User: What surface does this antibody Fv cover on its target, a Rieske domain-containing protein from Chitinophagaceae?

Target: MDRKDFLKKACGSCAAIALGTFFTSSLLESCKTPALSMSKATPANGSISLPLADFANSDFKLVRVSNYNYDVAVIKQSSGNYIALLLMCTHAGQALTKAGNGYLCPLHGSRFSTTGEVVKGPATDPLEHLEIKIENQNLLVKLDPDYYS

Starting design: VH: DVQLQESGPSLVKPSQTLSLTCSVTGDSVRKRYWSWIRKFPGNRLEYMGFVSHDGRTFYNPSLKSRISITRDTSKNQYYLDLNSVTTEDTATYYCANKGFEYWGQGTLVTVSA VL: DIVLTQSPATLSVTPGNSVSLSCRASQSLEWSIHWYQQKSHESPRLLIKYEDSLESGIPSRFSGSGSGTDFTLSINSVETEDFGMYFCQQDVETLRTFGGGTKLEIK

Modelled complex:
Amino acid sequence: MDRKDFLKKACGSCAAIALGTFFTSSLLESCKTPALSMSKATPANGSISLPLADFANSDFKLVRVSNYNYDVAVIKQSSGNYIALLLMCTHAGQALTKAGNGYLCPLHGSRFSTTGEVVKGPATDPLEHLEIKIENQNLLVKLDPDYYS
Amino acid sequence: DVQLQESGPSLVKPSQTLSLTCSVTGDSVRKRYWSWIRKFPGNRLEYMGFVSHDGRTFYNPSLKSRISITRDTSKNQYYLDLNSVTTEDTATYYCANKGFEYWGQGTLVTVSA
Amino acid sequence: DIVLTQSPATLSVTPGNSVSLSCRASQSLEWSIHWYQQKSHESPRLLIKYEDSLESGIPSRFSGSGSGTDFTLSINSVETEDFGMYFCQQDVETLRTFGGGTKLEIK
């Protein structure tokens, strides 16, 4: 079981969570990714919508987009502004994974900061920022139509 | 400073293949998505398709098996091939980047016997 | 395909007057609509992206508005360099489509 098996990635996070409440779980069976940082969204009219209330207690949301090749990260900055990042490595288009306080390309080892700046090559360009609009109580993020699967 | 330049024949006979080159400076063909767009007499614009940073393509369904978009990253160029042309393919052909911020100057291709 | 219908086909205006160009979509675009100007013998020029975001270097007399399926490009106090063709374009889907254009000409 490798990248397709989410269980191993979740256990990196579970080591910290499991400190308090790992009962009788054999190894990683009850280990789970902190669900608070991951959500699913389905595009409508070329956008995804996130309630602003999702950021009441968190400045970061990782979004899995249906029928789309890449995840989206949404960050509420201290200014109250939002940014949205396409989690696509700018070196070769590999999907990125959340790693520590940033993102990691598993193919060639590029690293990006939480706000998408290059920390380690071979990538040389920052992550793509997606257009954002706030309407009513929702944050709308424009998806690039070229990455639908 | 990104610049795009189309080149190729200005006259093509019916049933032949229309072949165009886009030369890119100021950015890398390997790193981006690149598009072809054409404008017919009468000012109708048609998106033809793209080639991606990893060589995948999308083609307008109206052009289906007639179109091929390819690239040569060592020359920093990408290409349009349109097979089996008719007079209805007479148009000005543009290359452009993904967001259409940068366009070539356009090349008129006339399909005529 | 998503169809964009621009009206009017031709708009005659005296420099100094203001005009509005219409683009109607066959389905909701939200804000995934963009506007281009094309003068004779030139390539298209991006004016406005995402409904109302003015591109760098474009004069502030240009503005965009609309919602859902109905969108407008406004030019306040038309100048002589503004005459030419104007196109709307959608990128809600991978297959981009353009409107048929509005020709802005001197009255």

Expert: The light chain covers strand residues around the target's Lys133 and Lys142, the heavy chain reaches loops at His91 and Asp125, and both meet at Asp146. All structures here are predicted, and every effect comes from comparing computed interfaces rather than from measurement. Numbering runs sequentially along each chain, and residues without a chain label are the target's.

User: The first trial combines light-chain T94K and R96V. Light-chain Thr94 hydrogen-bonds to the Pro145 backbone, and light-chain Arg96 forms a salt bridge with Asp146. What happens?

Expert: The pair is predicted to be strongly deleterious, leaving no reliable pose. Valine cannot pair with Asp146, a plausible cause, though the edits are not separated.

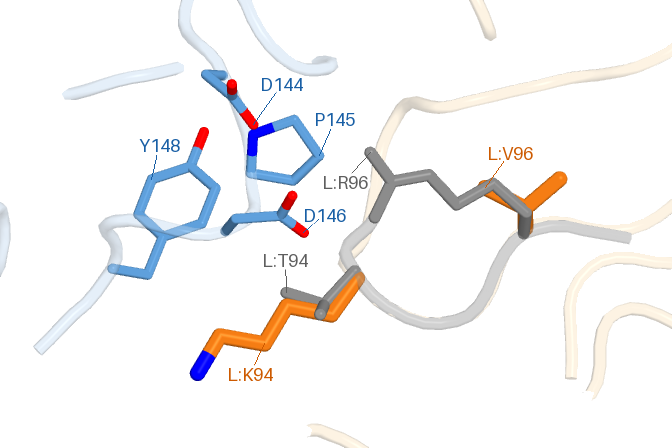
Light-chain T94K and R96V near Pro145 and Asp146, with old side chains gray, new ones orange and target residues blue. Throughout, dashed lines are the polar contacts of just the one model drawn; only those that persist from model to model count as bonds in the text.

User: What about heavy-chain K31E and K98W? The first lysine contacts Thr124 and Asp125; the second packs against Tyr147 and bridges Asp144 and Asp146.

Expert: They are predicted to weaken binding greatly, and the Fv finds no clear placement. Glutamate may repel Asp125, or tryptophan may crowd the other aspartates.

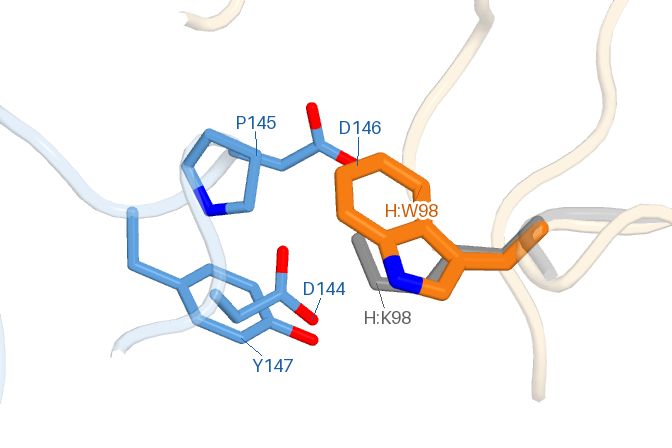
Heavy-chain K98W, laid onto the earlier pose, near Asp144, Asp146 and Tyr147.

User: Light-chain Trp31 lies across Lys133, Leu140, Val141 and Lys142. How does W31D fare?

Expert: It is predicted to be severely deleterious, with no dependable pose. Despite the nearby lysines, a small acid probably cannot replace a broad ring covering nonpolar atoms.

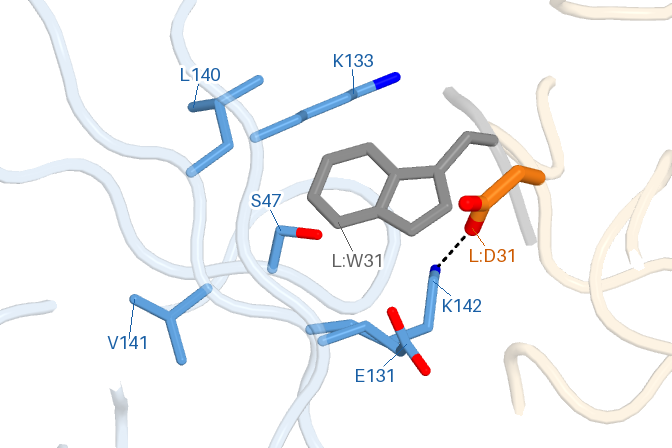
Light-chain W31D near Lys133, Leu140, Val141 and Lys142.

User: Next come heavy-chain R32T and light-chain D91S. The arginine pairs with Asp125; the aspartate holds Lys142 through a salt bridge and a backbone hydrogen bond.

Expert: Together they are predicted to weaken binding. The threonine only grazes Tyr147, and the serine Pro145. New contacts elsewhere apparently fail to repay the lost charge pairs.

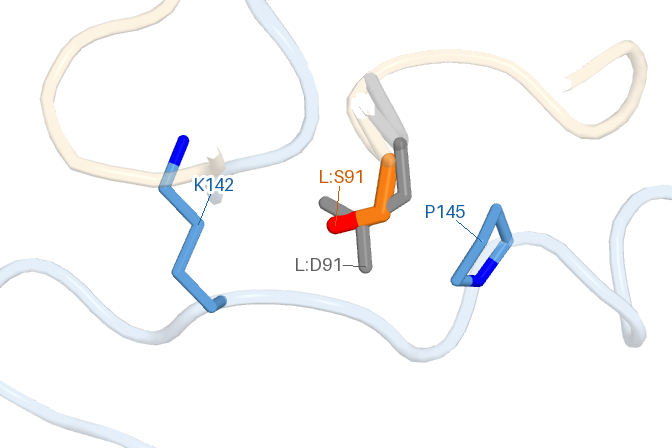
Light-chain D91S near Lys142 and Pro145.

User: And light-chain W31L with D91V, where both original residues touch Lys142?

Expert: This trial is predicted to be highly deleterious, and no trustworthy pose emerges. Losing the ring and the acid together probably leaves Lys142 poorly held.

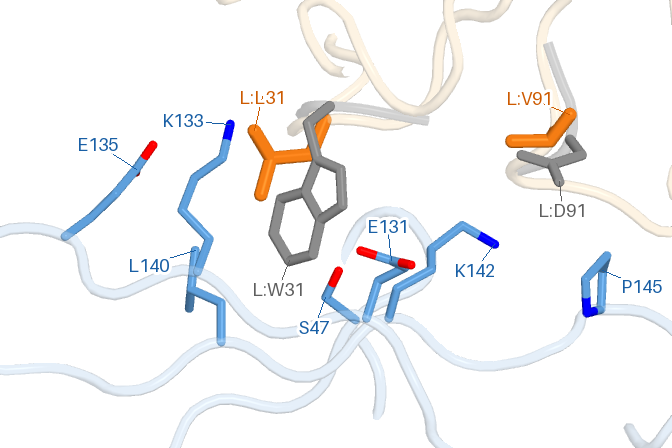
Light-chain W31L and D91V, laid onto the earlier pose, near Lys133, Leu140 and Lys142.

User: Light-chain Ser32 also rests against Lys142. What does S32R do?

Expert: The edit is predicted to weaken binding sharply, with the complex left unresolved. Arginine is probably too large here, and it brings positive charge beside a lysine.

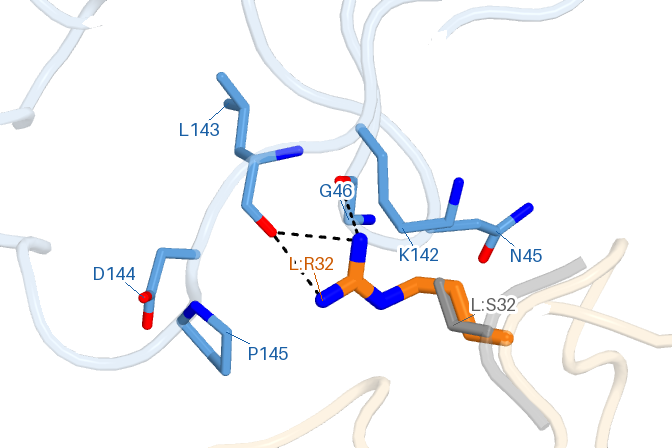
Light-chain S32R near Asn45, Lys142 and Asp144.

User: Suppose heavy-chain K31R accompanies light-chain T94K. The old lysine contacts Thr124 and Asp125, and the threonine bonds to Pro145.

Expert: This pair is predicted to be beneficial and becomes the best design so far. Heavy-chain Arg31 keeps both contacts, light-chain Lys94 packs against Asp146 and hydrogen-bonds to the Tyr148 backbone, and light-chain Arg96 gains a bridge to Asp144. Neither edit earns sole credit, but T94K's presence here points to R96V as the first trial's problem.

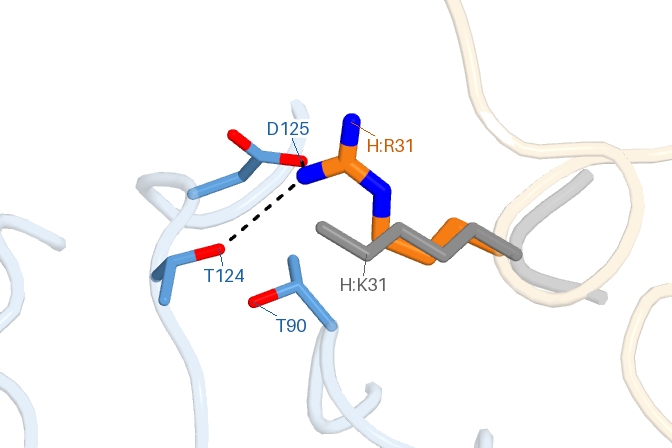
Heavy-chain K31R near Thr90, Thr124 and Asp125.

User: Light-chain Glu30 touches Asn45, and in the starting design sits near Glu135. How about E30L?

Expert: It is predicted to strengthen binding and is carried forward. The leucine packs against Leu140, so the gain may reflect nonpolar contact and the removal of an acid near another acid.

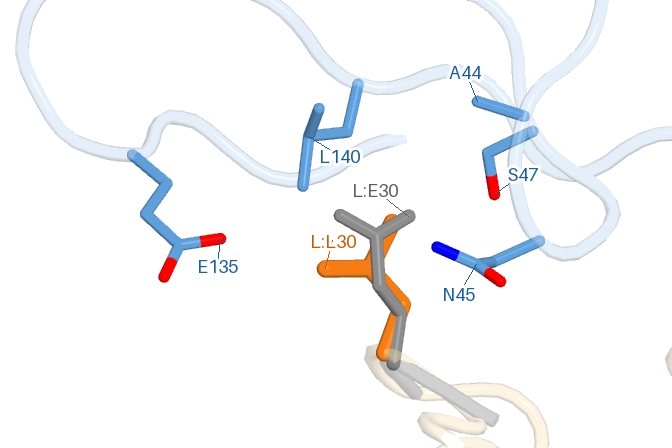
Light-chain E30L near Asn45, Glu135 and Leu140.

User: Now take heavy-chain Y33H and light-chain V92Y. The tyrosine lies against Asp146 and Tyr147, the valine against Asn45.

Expert: The combination is predicted to be strongly deleterious. Both new residues keep those partners, and the histidine adds a hydrogen bond to Tyr147. However, light-chain Trp31 loses contact with Ser47 and Glu131, and heavy-chain Lys98 stops packing against Asp144. The bulkier residue at light-chain 92 may shift the fit.

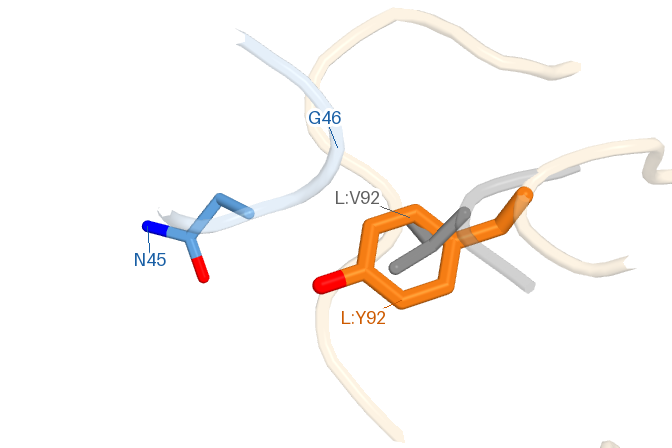
Light-chain V92Y near Asn45 and Gly46.

User: What of heavy-chain R30E and light-chain E93R, whose original residues merely brush His91 and Pro145, respectively?

Expert: These reversals are predicted to weaken binding. The glutamate has no lasting contact, the arginine still only skims Pro145, and light-chain Glu51 loses its bridge to Lys133. The local contacts do not explain the result.

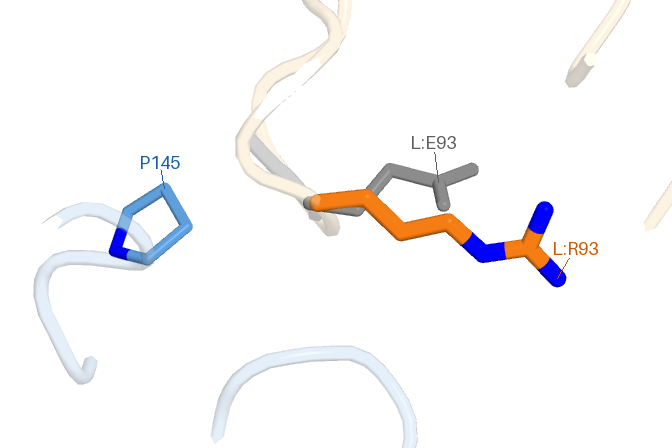
Light-chain E93R near Pro145.

User: Heavy-chain Gly99 and light-chain Ser53 make no steady contact with the target. What follows from G99K and S53K?

Expert: The pair is predicted to be beneficial, giving a new best design so far. Heavy-chain Lys99 bridges to Glu128 and light-chain Lys53 to Glu131. Long, positive side chains seem to reach acids that the short residues could not, though their separate contributions are unknown.

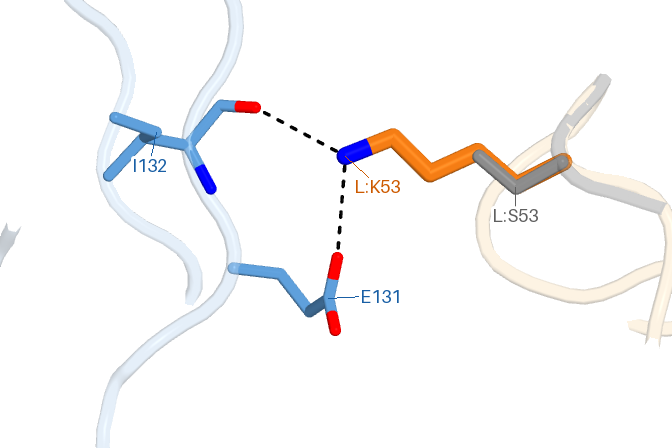
Light-chain S53K near Glu131 and Ile132.

User: Consider heavy-chain Y33I with light-chain E93T. The tyrosine packs against Asp146 and Tyr147, while the glutamate just grazes Pro145.

Expert: This is predicted to be neutral, so neither is kept. Both replacements make much the same contacts, and heavy-chain Lys98 trades its Asp146 bridge for one with Glu128, perhaps an even exchange.

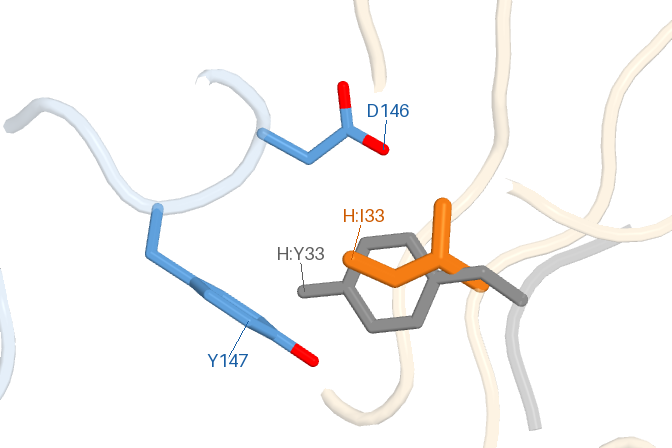
Heavy-chain Y33I near Asp146 and Tyr147.

User: Heavy-chain His53 sits against Gly93. Does H53F change anything?

Expert: Predicted binding stays about level, and the histidine remains. Phenylalanine spreads over Met88 and Thr90 through Gly93, but heavy-chain Arg32 and Lys99 lose their salt bridges, which may cancel the extra packing.

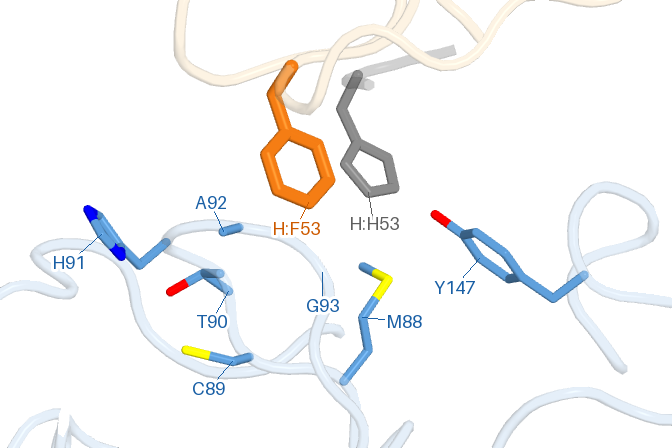
Heavy-chain H53F near Met88, Thr90, His91, Ala92 and Gly93.

User: What about light-chain S32T, at the serine touching Lys142?

Expert: It is predicted to be deleterious. Threonine still touches Lys142, but light-chain Asp91 loses its backbone hydrogen bond there, and light-chain Glu51 its bridge to Lys133. Taken with S32R, this suggests little room for anything beyond serine.

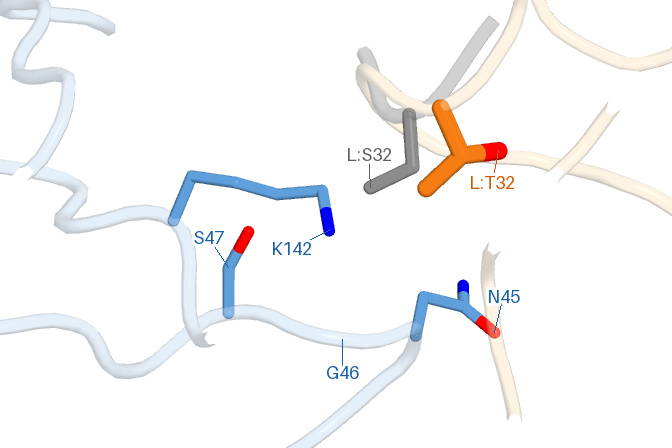
Light-chain S32T near Asn45, Ser47 and Lys142.

User: And heavy-chain Y33I alone, replacing the ring against Asp146 and Tyr147?

Expert: By itself it is predicted to be neutral and is not adopted. Isoleucine packs against both residues, so an aromatic ring appears unnecessary here.

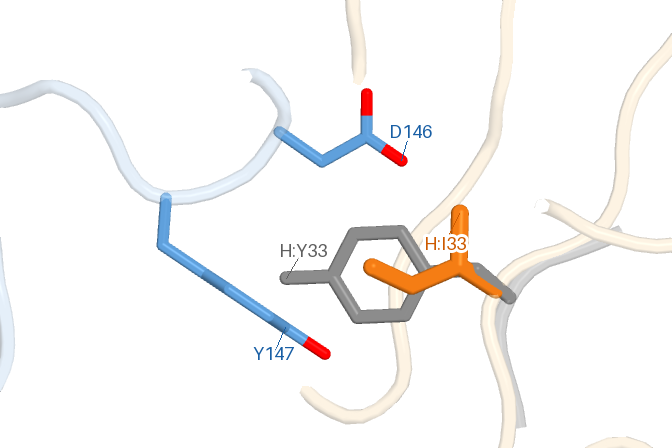
Heavy-chain Y33I near Asp146 and Tyr147.

User: Another trial joins heavy-chain R32G and light-chain W31F. The arginine bridges Asp125; the tryptophan hydrogen-bonds to Ser47 and covers Glu131 through Lys133 and Leu140 through Lys142.

Expert: These edits are predicted to weaken binding. Glycine makes no stable contact, while phenylalanine keeps most of the packing but loses Val141 and the Ser47 bond, which it cannot donate. Either edit could be responsible.

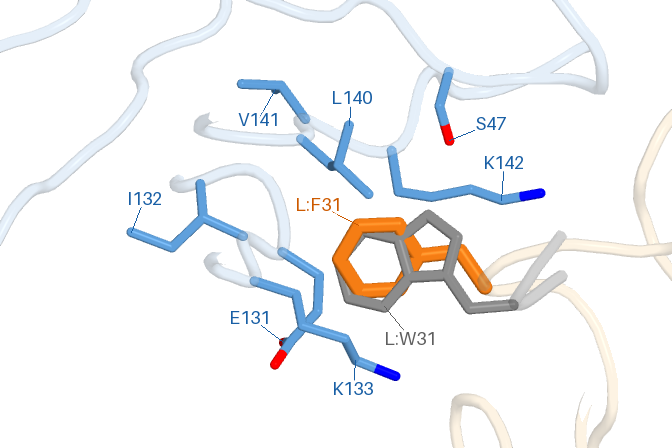
Light-chain W31F near Ser47, Lys133, Leu140, Val141 and Lys142.

User: How about heavy-chain K98S with light-chain E93T? The lysine bridges Asp144 and Asp146, and the glutamate brushes Pro145.

Expert: The pair is predicted to be neutral and is not retained. Serine scarcely reaches the aspartates, and threonine still brushes Pro145. The lysine's bridges seem dispensable here, perhaps because light-chain Arg96 also serves this acidic patch. The earlier K31E and K98W result therefore more likely reflects repulsion or bulk.

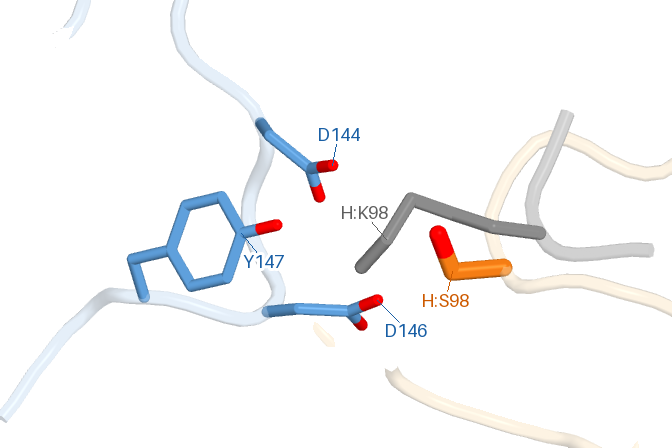
Heavy-chain K98S near Asp144, Asp146 and Tyr147.

User: Which design comes out best, and what does this target want?

Expert: The best carries heavy-chain K31R and G99K with light-chain E30L, S53K and T94K. It has a confidently modelled interface and is predicted to bind far better than the start.

Final design: VH: DVQLQESGPSLVKPSQTLSLTCSVTGDSVRRRYWSWIRKFPGNRLEYMGFVSHDGRTFYNPSLKSRISITRDTSKNQYYLDLNSVTTEDTATYYCANKKFEYWGQGTLVTVSA VL: DIVLTQSPATLSVTPGNSVSLSCRASQSLLWSIHWYQQKSHESPRLLIKYEDKLESGIPSRFSGSGSGTDFTLSINSVETEDFGMYFCQQDVEKLRTFGGGTKLEIK

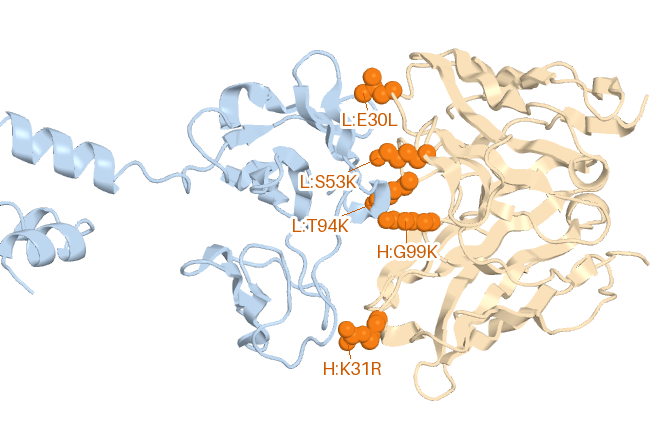
The whole final complex, with the target pale blue, the binder pale orange and side chains that differ from the start as orange spheres.

The predictions favor tryptophan at light-chain 31 across the strands around Leu140 and Lys142, with leucine at 30 and a small serine at 32. Light-chain Asp91 and Glu51 supply acids for Lys142 and Lys133.

The target's acids appear to want positive partners: heavy-chain 31 and 32 for Asp125, heavy-chain 99 for Glu128, light-chain 53 for Glu131, and light-chain 94 and 96 around Asp146. Much of that evidence comes from paired edits. Heavy-chain 33, 53 and 98 each tolerate at least one quite different side chain.

The predictions argue against shrinking light-chain Trp31 or enlarging light-chain Ser32 and, less certainly, against bulk at light-chain 92, an acid facing Asp125, or added packing that displaces existing salt bridges.